The target was prephenate dehydrogenase from Planctobacterium marinum: MDAVLEKLNENLQVLYRRAVDADSALDQLSSQGKAKHKAIFPADAGFTVTSERFAPYIAELSNDISDMQAMGAEADKTAALSAVVKKMESLFVTLAQFKGVLAES

The starting nanobody, numbered sequentially along its chain: EVQLVESGGGLVQPGGSLRLSCAASGVTSPVFLAGWFRQAPGKGREFVATHSTSGSSSRTNYADSVKGRFTISRDNAGNSVYLQMNSLRAEDTAVYYCLFMLRLRSKSPSNFNYWGQGTQVTVSS

Predicted starting complex, target first:
Amino acid sequence: MDAVLEKLNENLQVLYRRAVDADSALDQLSSQGKAKHKAIFPADAGFTVTSERFAPYIAELSNDISDMQAMGAEADKTAALSAVVKKMESLFVTLAQFKGVLAES
Amino acid sequence: EVQLVESGGGLVQPGGSLRLSCAASGVTSPVFLAGWFRQAPGKGREFVATHSTSGSSSRTNYADSVKGRFTISRDNAGNSVYLQMNSLRAEDTAVYYCLFMLRLRSKSPSNFNYWGQGTQVTVSS
Repeated sequence: MDAVLEKLNENLQVLYRRAVDADSALDQLSSQGKAKHKAIFPADAGFTVTSERFAPYIAELSNDISDMQAMGAEADKTAALSAVVKKMESLFVTLAQFKGVLAES
Repeated sequence: EVQLVESGGGLVQPGGSLRLSCAASGVTSPVFLAGWFRQAPGKGREFVATHSTSGSSSRTNYADSVKGRFTISRDNAGNSVYLQMNSLRAEDTAVYYCLFMLRLRSKSPSNFNYWGQGTQVTVSS
């Protein structure tokens, strides 16, 4: 479990760094009148937060990892881990797509 | 070392108000996002509100269940975040946790997010 948590925290840091950059780019696009005012993920995408920026989704993911750690060593964390990984994958994919869009403009 | 101390929780009747505070010490990088999450008995910890800043700009986000009743704010001078909770309901009963996410420098890969230990809010008649 400790090695899994270390990997999750490493990935979370990568996501956070990319999310900060993406949010800055979104702010810049908004100031130029080029940004669309749409949530990054739809309300039914599995996230509790709904935001036009990436950072709040990273905060939710940080919360999910913290909840999983709090379950205790004896708890079966398989479902919680699967949910965290799915959210991470969604964020990685979406951030990569957004970066691709920026490169084309 | 970054330490977060929450305060302002307590027992309040439905319809009442509370103001939560979270003060950070030992912060060595700018705070990019501050937030509040809560955990009701027997449930997972859920998003309540976030406040993020970029340069002179700020952005807030709220859970649908608290919109119009809760207001997140931040004290730039003190690295503090606040949650003003109005029109409290029994459903708001929970331990409230604050979260700070610091702006990472490229060579400091760990320790970007910090959680407080929680403050109890109980709404009961």

Nothing here was measured, and every structure and outcome is a prediction.

The first candidate carried Leu99Phe in the binder's CDR3 and came out ahead of the starting design in the prediction. Leucine had rested against the target's Ala59, while the ring reached Ser62 as well, so covering more of that helix may have helped. This became the current lead.

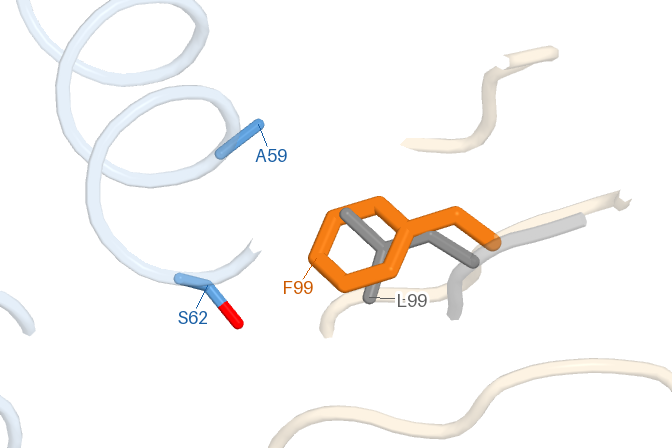
Leu99Phe beside the target's Ala59 and Ser62, with the old side chain gray, the new one orange and target residues blue. The close-ups each come from a single predicted structure, whose polar contacts are dashed; the description keeps to bonds found in a majority of the models.

With Arg59Gln in CDR2, predicted affinity decreased sharply. The arginine had formed a salt bridge with Glu52 in a target loop and lain against Arg53, despite their like charges. The variant could not be placed reliably on the target, perhaps because neutral glutamine cannot supply that bridge.

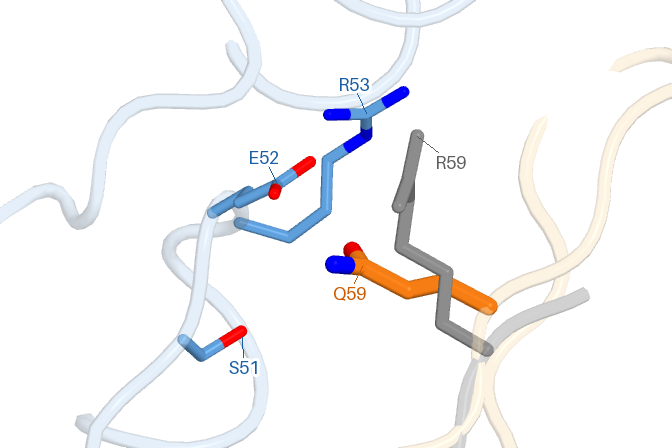
Arg59Gln with the target's Ser51, Glu52 and Arg53.

The next candidate combined Leu33Phe, Ser54Thr and Ser106Arg, and was far inferior by the score. In CDR1, Leu33 had fitted against the target's Ala55, Pro56 and Ala59. Ser54 in CDR2 had hydrogen-bonded to Asp27 and the Ser24 backbone, and the backbone of Ser106 in CDR3 to Arg17. No dependable binding arrangement emerged, and the loss could not be assigned to one replacement.

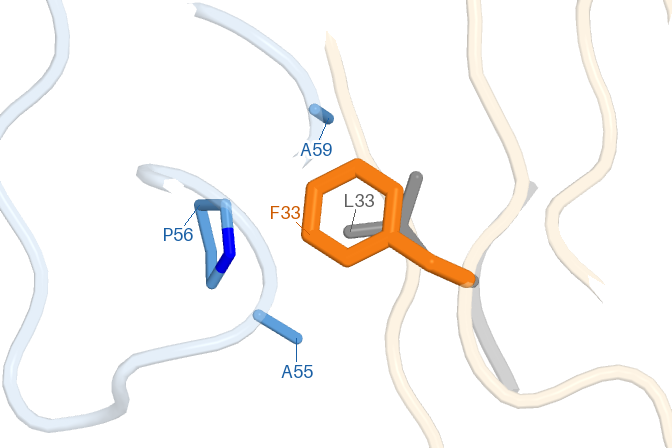
Leu33Phe, laid onto the earlier design's pose, with the target's Ala55, Pro56 and Ala59.

Phe32Trp in CDR1 brought a large increase in predicted affinity. Phenylalanine had touched the target's Tyr16, Val20 and Ala55, and tryptophan kept these while adding Ala19 and Asp23. The broader ring probably filled more of the largely nonpolar space between the target helices. This candidate took over as the current lead.

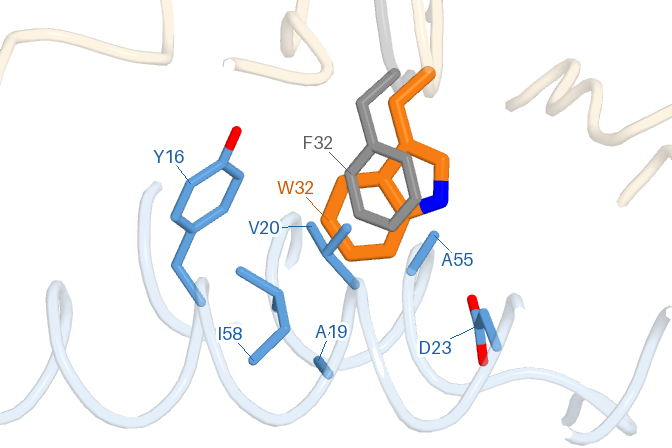
Phe32Trp among the target's Tyr16, Ala19, Val20, Asp23, Ala55 and Ile58.

Ser29Glu, Phe99Leu and Met101Ile together were superior by the score and were all carried forward. Position 29 in CDR1 had no lasting target contact either way, and position 99, now leucine again, stayed on Ala59. In CDR3, isoleucine at 101 kept methionine's contacts with the target's Ile58 and Ala59 but exchanged Ala55 for Tyr16, while the binder's Trp32 also reached Ile58. A snugger hydrophobic cluster was a plausible reason, though no replacement was tested separately.

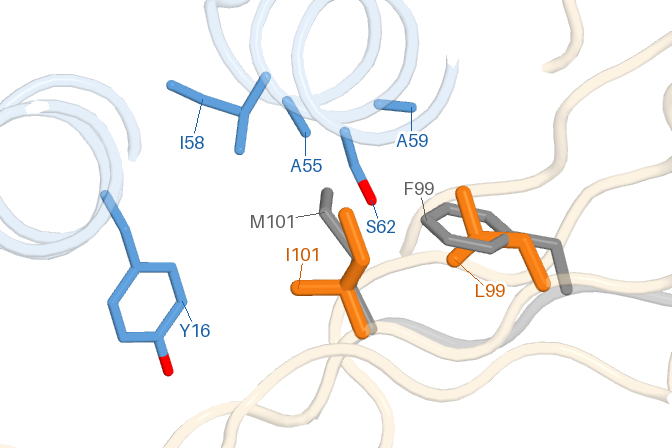
Met101Ile and Phe99Leu with the target's Tyr16, Ala55, Ile58, Ala59 and Ser62.

A candidate with Ile101Val, Leu104Asp and Ser110Asp, all in CDR3, came out far behind the current lead in the prediction. Ile101 and Leu104 had both leaned on the target's Tyr16, and the backbones of Leu104 and Ser110 had hydrogen-bonded to Tyr16 and Gln13, respectively. The modelled complex was too uncertain to interpret. Trimming nonpolar surface and adding negative charge around Tyr16 could each have contributed.

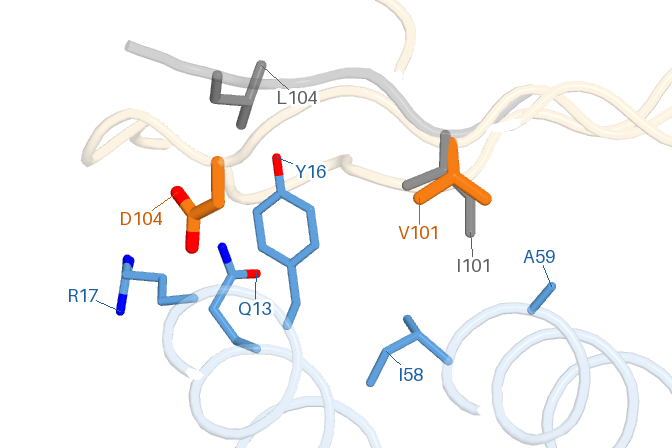
Ile101Val and Leu104Asp, laid onto the earlier design's pose, near the target's Gln13, Tyr16, Arg17, Ile58 and Ala59.

Predicted affinity decreased steeply with Arg59Lys, Leu99Ile and Arg103Gly. Lysine preserved the salt bridge to the target's Glu52, and isoleucine still met Ala59. The clearer change was at 103 in CDR3, where arginine had lain against Val20 and glycine only grazed Tyr16. The binder's Leu104 also lost its backbone hydrogen bond to Tyr16, and CDR2 traded its bonds to Asp27 for bonds to the backbone of Asp23 and Ser24. Glycine may have loosened CDR3, but its effect was not isolated.

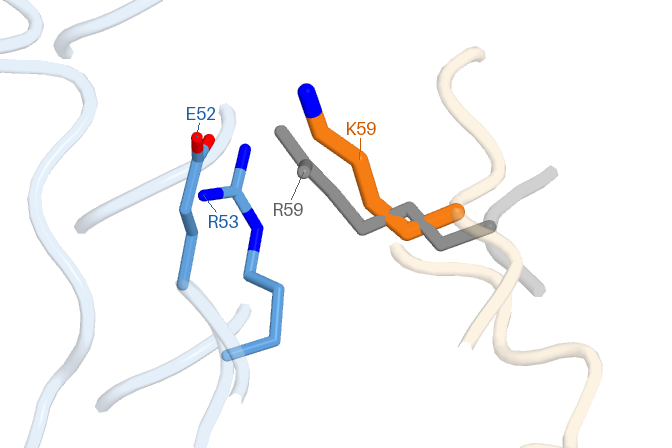
Arg59Lys next to the target's Glu52 and Arg53.

Trp32Arg was far inferior by the score. Tryptophan had spanned the target's Tyr16, Ala19, Val20, Asp23, Ala55 and Ile58, whereas arginine retained only Tyr16. A flexible, charged chain was apparently a poor substitute for a broad ring here, and new salt bridges elsewhere, from the binder's Arg45 to Asp67 and Arg59 to Asp27, did not compensate.

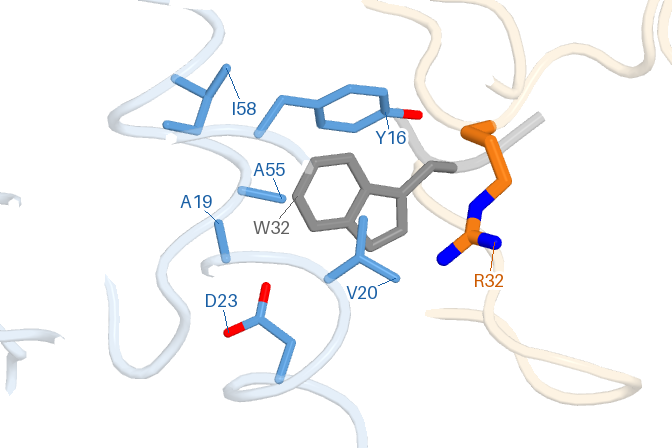
Trp32Arg with the target's Tyr16, Ala19, Val20, Asp23, Ala55 and Ile58.

Leu33Phe on its own came out well behind in the prediction. Leucine had sat against the target's Ala55, Pro56 and Ala59, and with phenylalanine no trustworthy complex was obtained. The rigid ring may have been too bulky for a spot so close to the helix. This replacement could also have been enough to account for the earlier loss when it was combined with Ser54Thr and Ser106Arg.

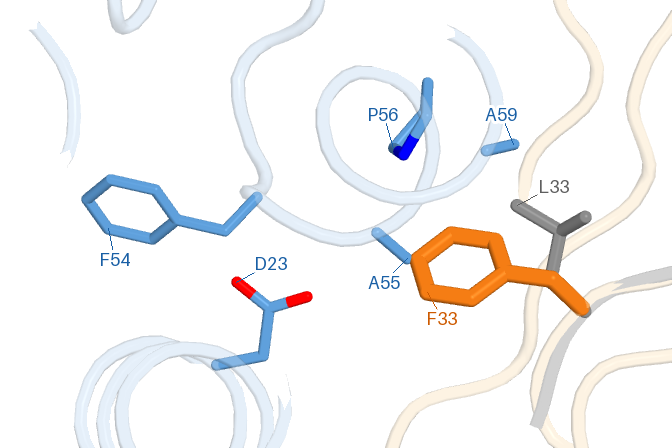
Leu33Phe, laid onto the earlier design's pose, with the target's Asp23, Phe54, Ala55, Pro56 and Ala59.

For Phe112Leu in CDR3, the decrease in predicted affinity was large. The ring had covered the target's Leu12, Gln13 and Tyr16, and leucine no longer reached Leu12. The binder's Trp32 also lost touch with Asp23, and Leu33 with Pro56. Being hydrophobic was seemingly not enough without the ring's size and flat shape.

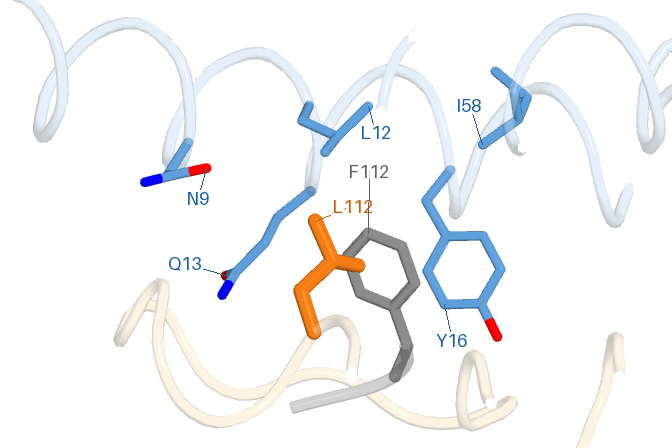
Phe112Leu with the target's Asn9, Leu12, Gln13, Tyr16 and Ile58.

Phe112Asp left its candidate far behind in the prediction. Aspartate held none of the ring's contacts with the target's Leu12, Gln13 and Tyr16 steadily, and the nanobody shifted on the target. A short carboxylate, which prefers water, probably had little to offer this mostly nonpolar patch.

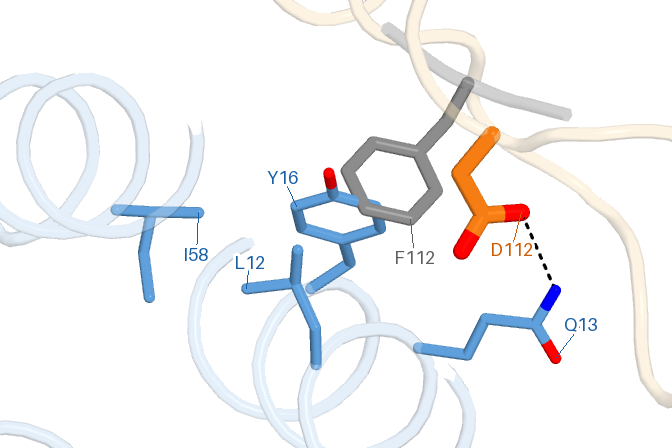
Phe112Asp near the target's Leu12, Gln13, Tyr16 and Ile58.

With Trp32Tyr, predicted affinity stayed about the same. Tyrosine still touched the target's Tyr16, Val20, Asp23 and Ala55. It gave up the nonpolar contacts with Ala19 and Ile58 but hydrogen-bonded to Asp23 and the Ala19 backbone. Those bonds, unavailable to phenylalanine, may have offset the smaller ring. The current lead kept tryptophan.

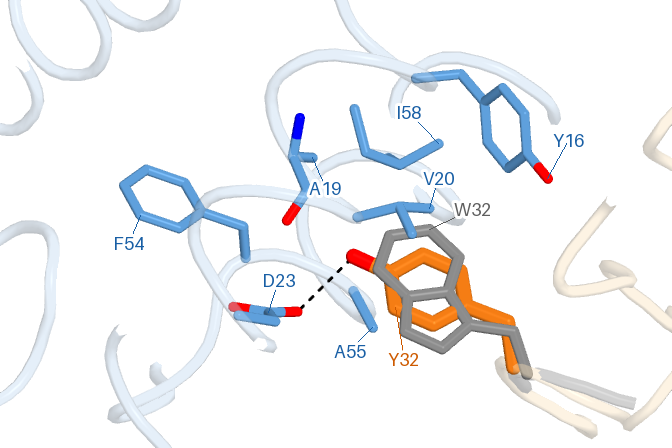
Trp32Tyr among the target's Tyr16, Ala19, Val20, Asp23, Phe54, Ala55 and Ile58.

The combination of Ser54Arg, Leu99Trp and Asn113Glu was greatly inferior by the score. Ser54 had hydrogen-bonded to the target's Asp27, Leu99 had touched Ala59, and Asn113 in CDR3 had hydrogen-bonded to Ser62. The variant found no convincing position on the target. Every replacement enlarged a contacting side chain, so crowding was possible, but the cause remained unresolved.

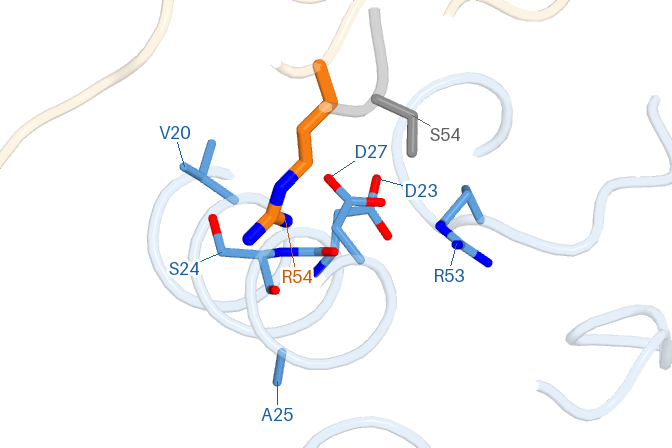
Ser54Arg, laid onto the earlier design's pose, near the target's Val20, Asp23, Ser24, Ala25, Asp27 and Arg53.

Pro109Gly, Ser110Ile and Phe112Ile, all in CDR3, decreased predicted affinity substantially. Glycine only brushed the target's Gln13, where proline had rested, while position 110 kept its backbone hydrogen bond to that residue. Isoleucine at 112 retained Tyr16 but lost Leu12 and Gln13, and the binder's framework Trp115 came away from Ser62. Losing the ring was a likely contributor, given the single replacements at 112, though removing a stiffening proline may also have mattered.

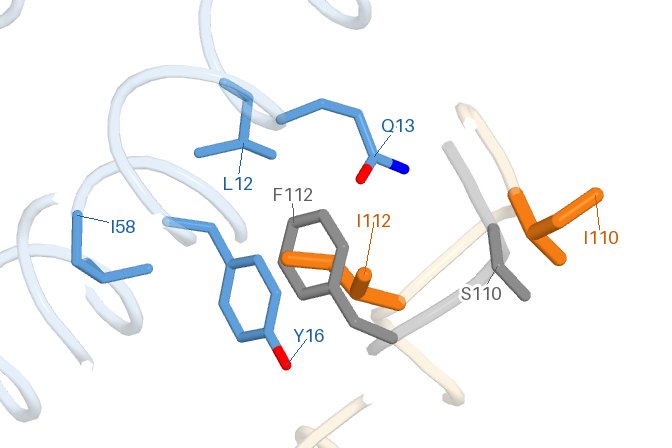
Phe112Ile and Ser110Ile with the target's Leu12, Gln13, Tyr16 and Ile58.

The candidate bearing Phe112Glu came out a long way behind in the prediction. Its placement was too uncertain to show what became of the contacts with the target's Leu12, Gln13 and Tyr16. Glutamate is longer than aspartate, but presumably it too put a charge where a nonpolar face was favored.

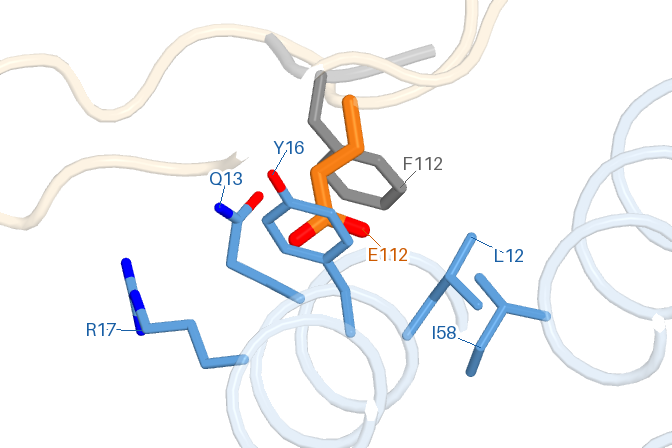
Phe112Glu, laid onto the earlier design's pose, with the target's Leu12, Gln13, Tyr16, Arg17 and Ile58.

Phe112Asn was also far inferior by the score. Asparagine touched the target's Tyr16 but missed Leu12 and Gln13, and the binder's Trp32 and Leu33 again lost Asp23 and Pro56, respectively. Since neutral side chains also fared badly here, charge alone could not explain the pattern, and the missing ring was the common factor.

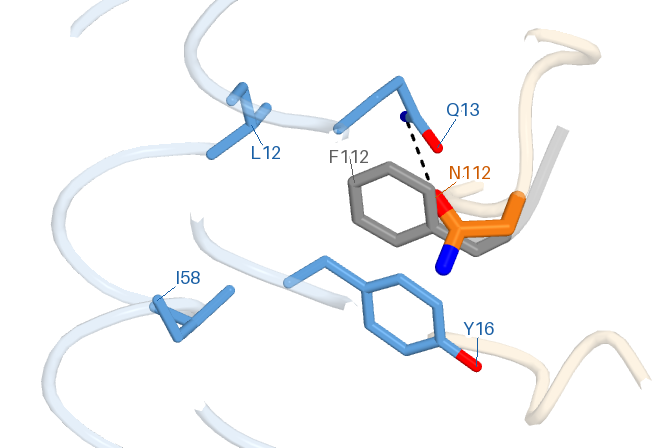
Phe112Asn with the target's Leu12, Gln13, Tyr16 and Ile58.

The best design overall carried Ser29Glu, Phe32Trp and Met101Ile, with position 99 back at leucine. It came out far ahead of the start in the prediction, with a confidently modelled interface.

Its sequence was: EVQLVESGGGLVQPGGSLRLSCAASGVTEPVWLAGWFRQAPGKGREFVATHSTSGSSSRTNYADSVKGRFTISRDNAGNSVYLQMNSLRAEDTAVYYCLFILRLRSKSPSNFNYWGQGTQVTVSS

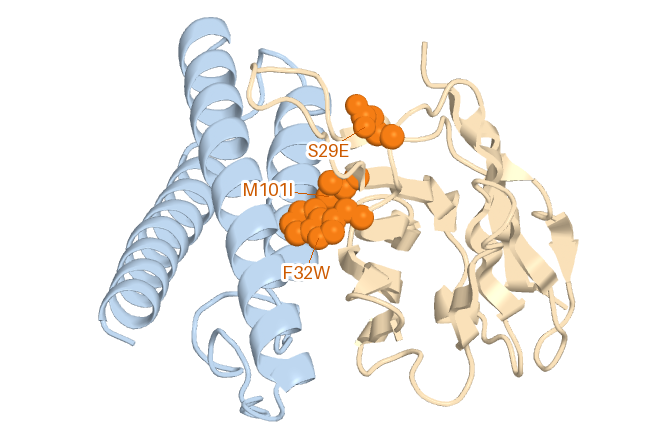
The final complex, with the target pale blue, the binder pale orange and the side chains that differ from the start as orange spheres.

The predictions favored a binder that covered the target's helical surface around Tyr16, Val20, Ala55, Ile58 and Ala59 with well-fitted nonpolar side chains. Binder position 32 did best with tryptophan or hydrogen-bonding tyrosine, position 112 with phenylalanine against Leu12, Gln13 and Tyr16, and position 33 with leucine rather than a ring. Position 99 accommodated leucine or phenylalanine, and isoleucine at 101 was supported only as part of a combination.

Around that core, the favored design had a positive charge at binder position 59 facing the target's Glu52, and hydrogen bonds from Ser54 to Asp27 and from Asn113 and Trp115 to Ser62. Its framework Arg45 bonded to Asn63 and Ser66, although neither it nor Trp115 was varied. The predictions argued against arginine at 32, glutamine at 59, phenylalanine at 33, and smaller or charged side chains at 112. Glycine or acidic replacements elsewhere in CDR3 were also suspect, but they appeared only alongside other changes.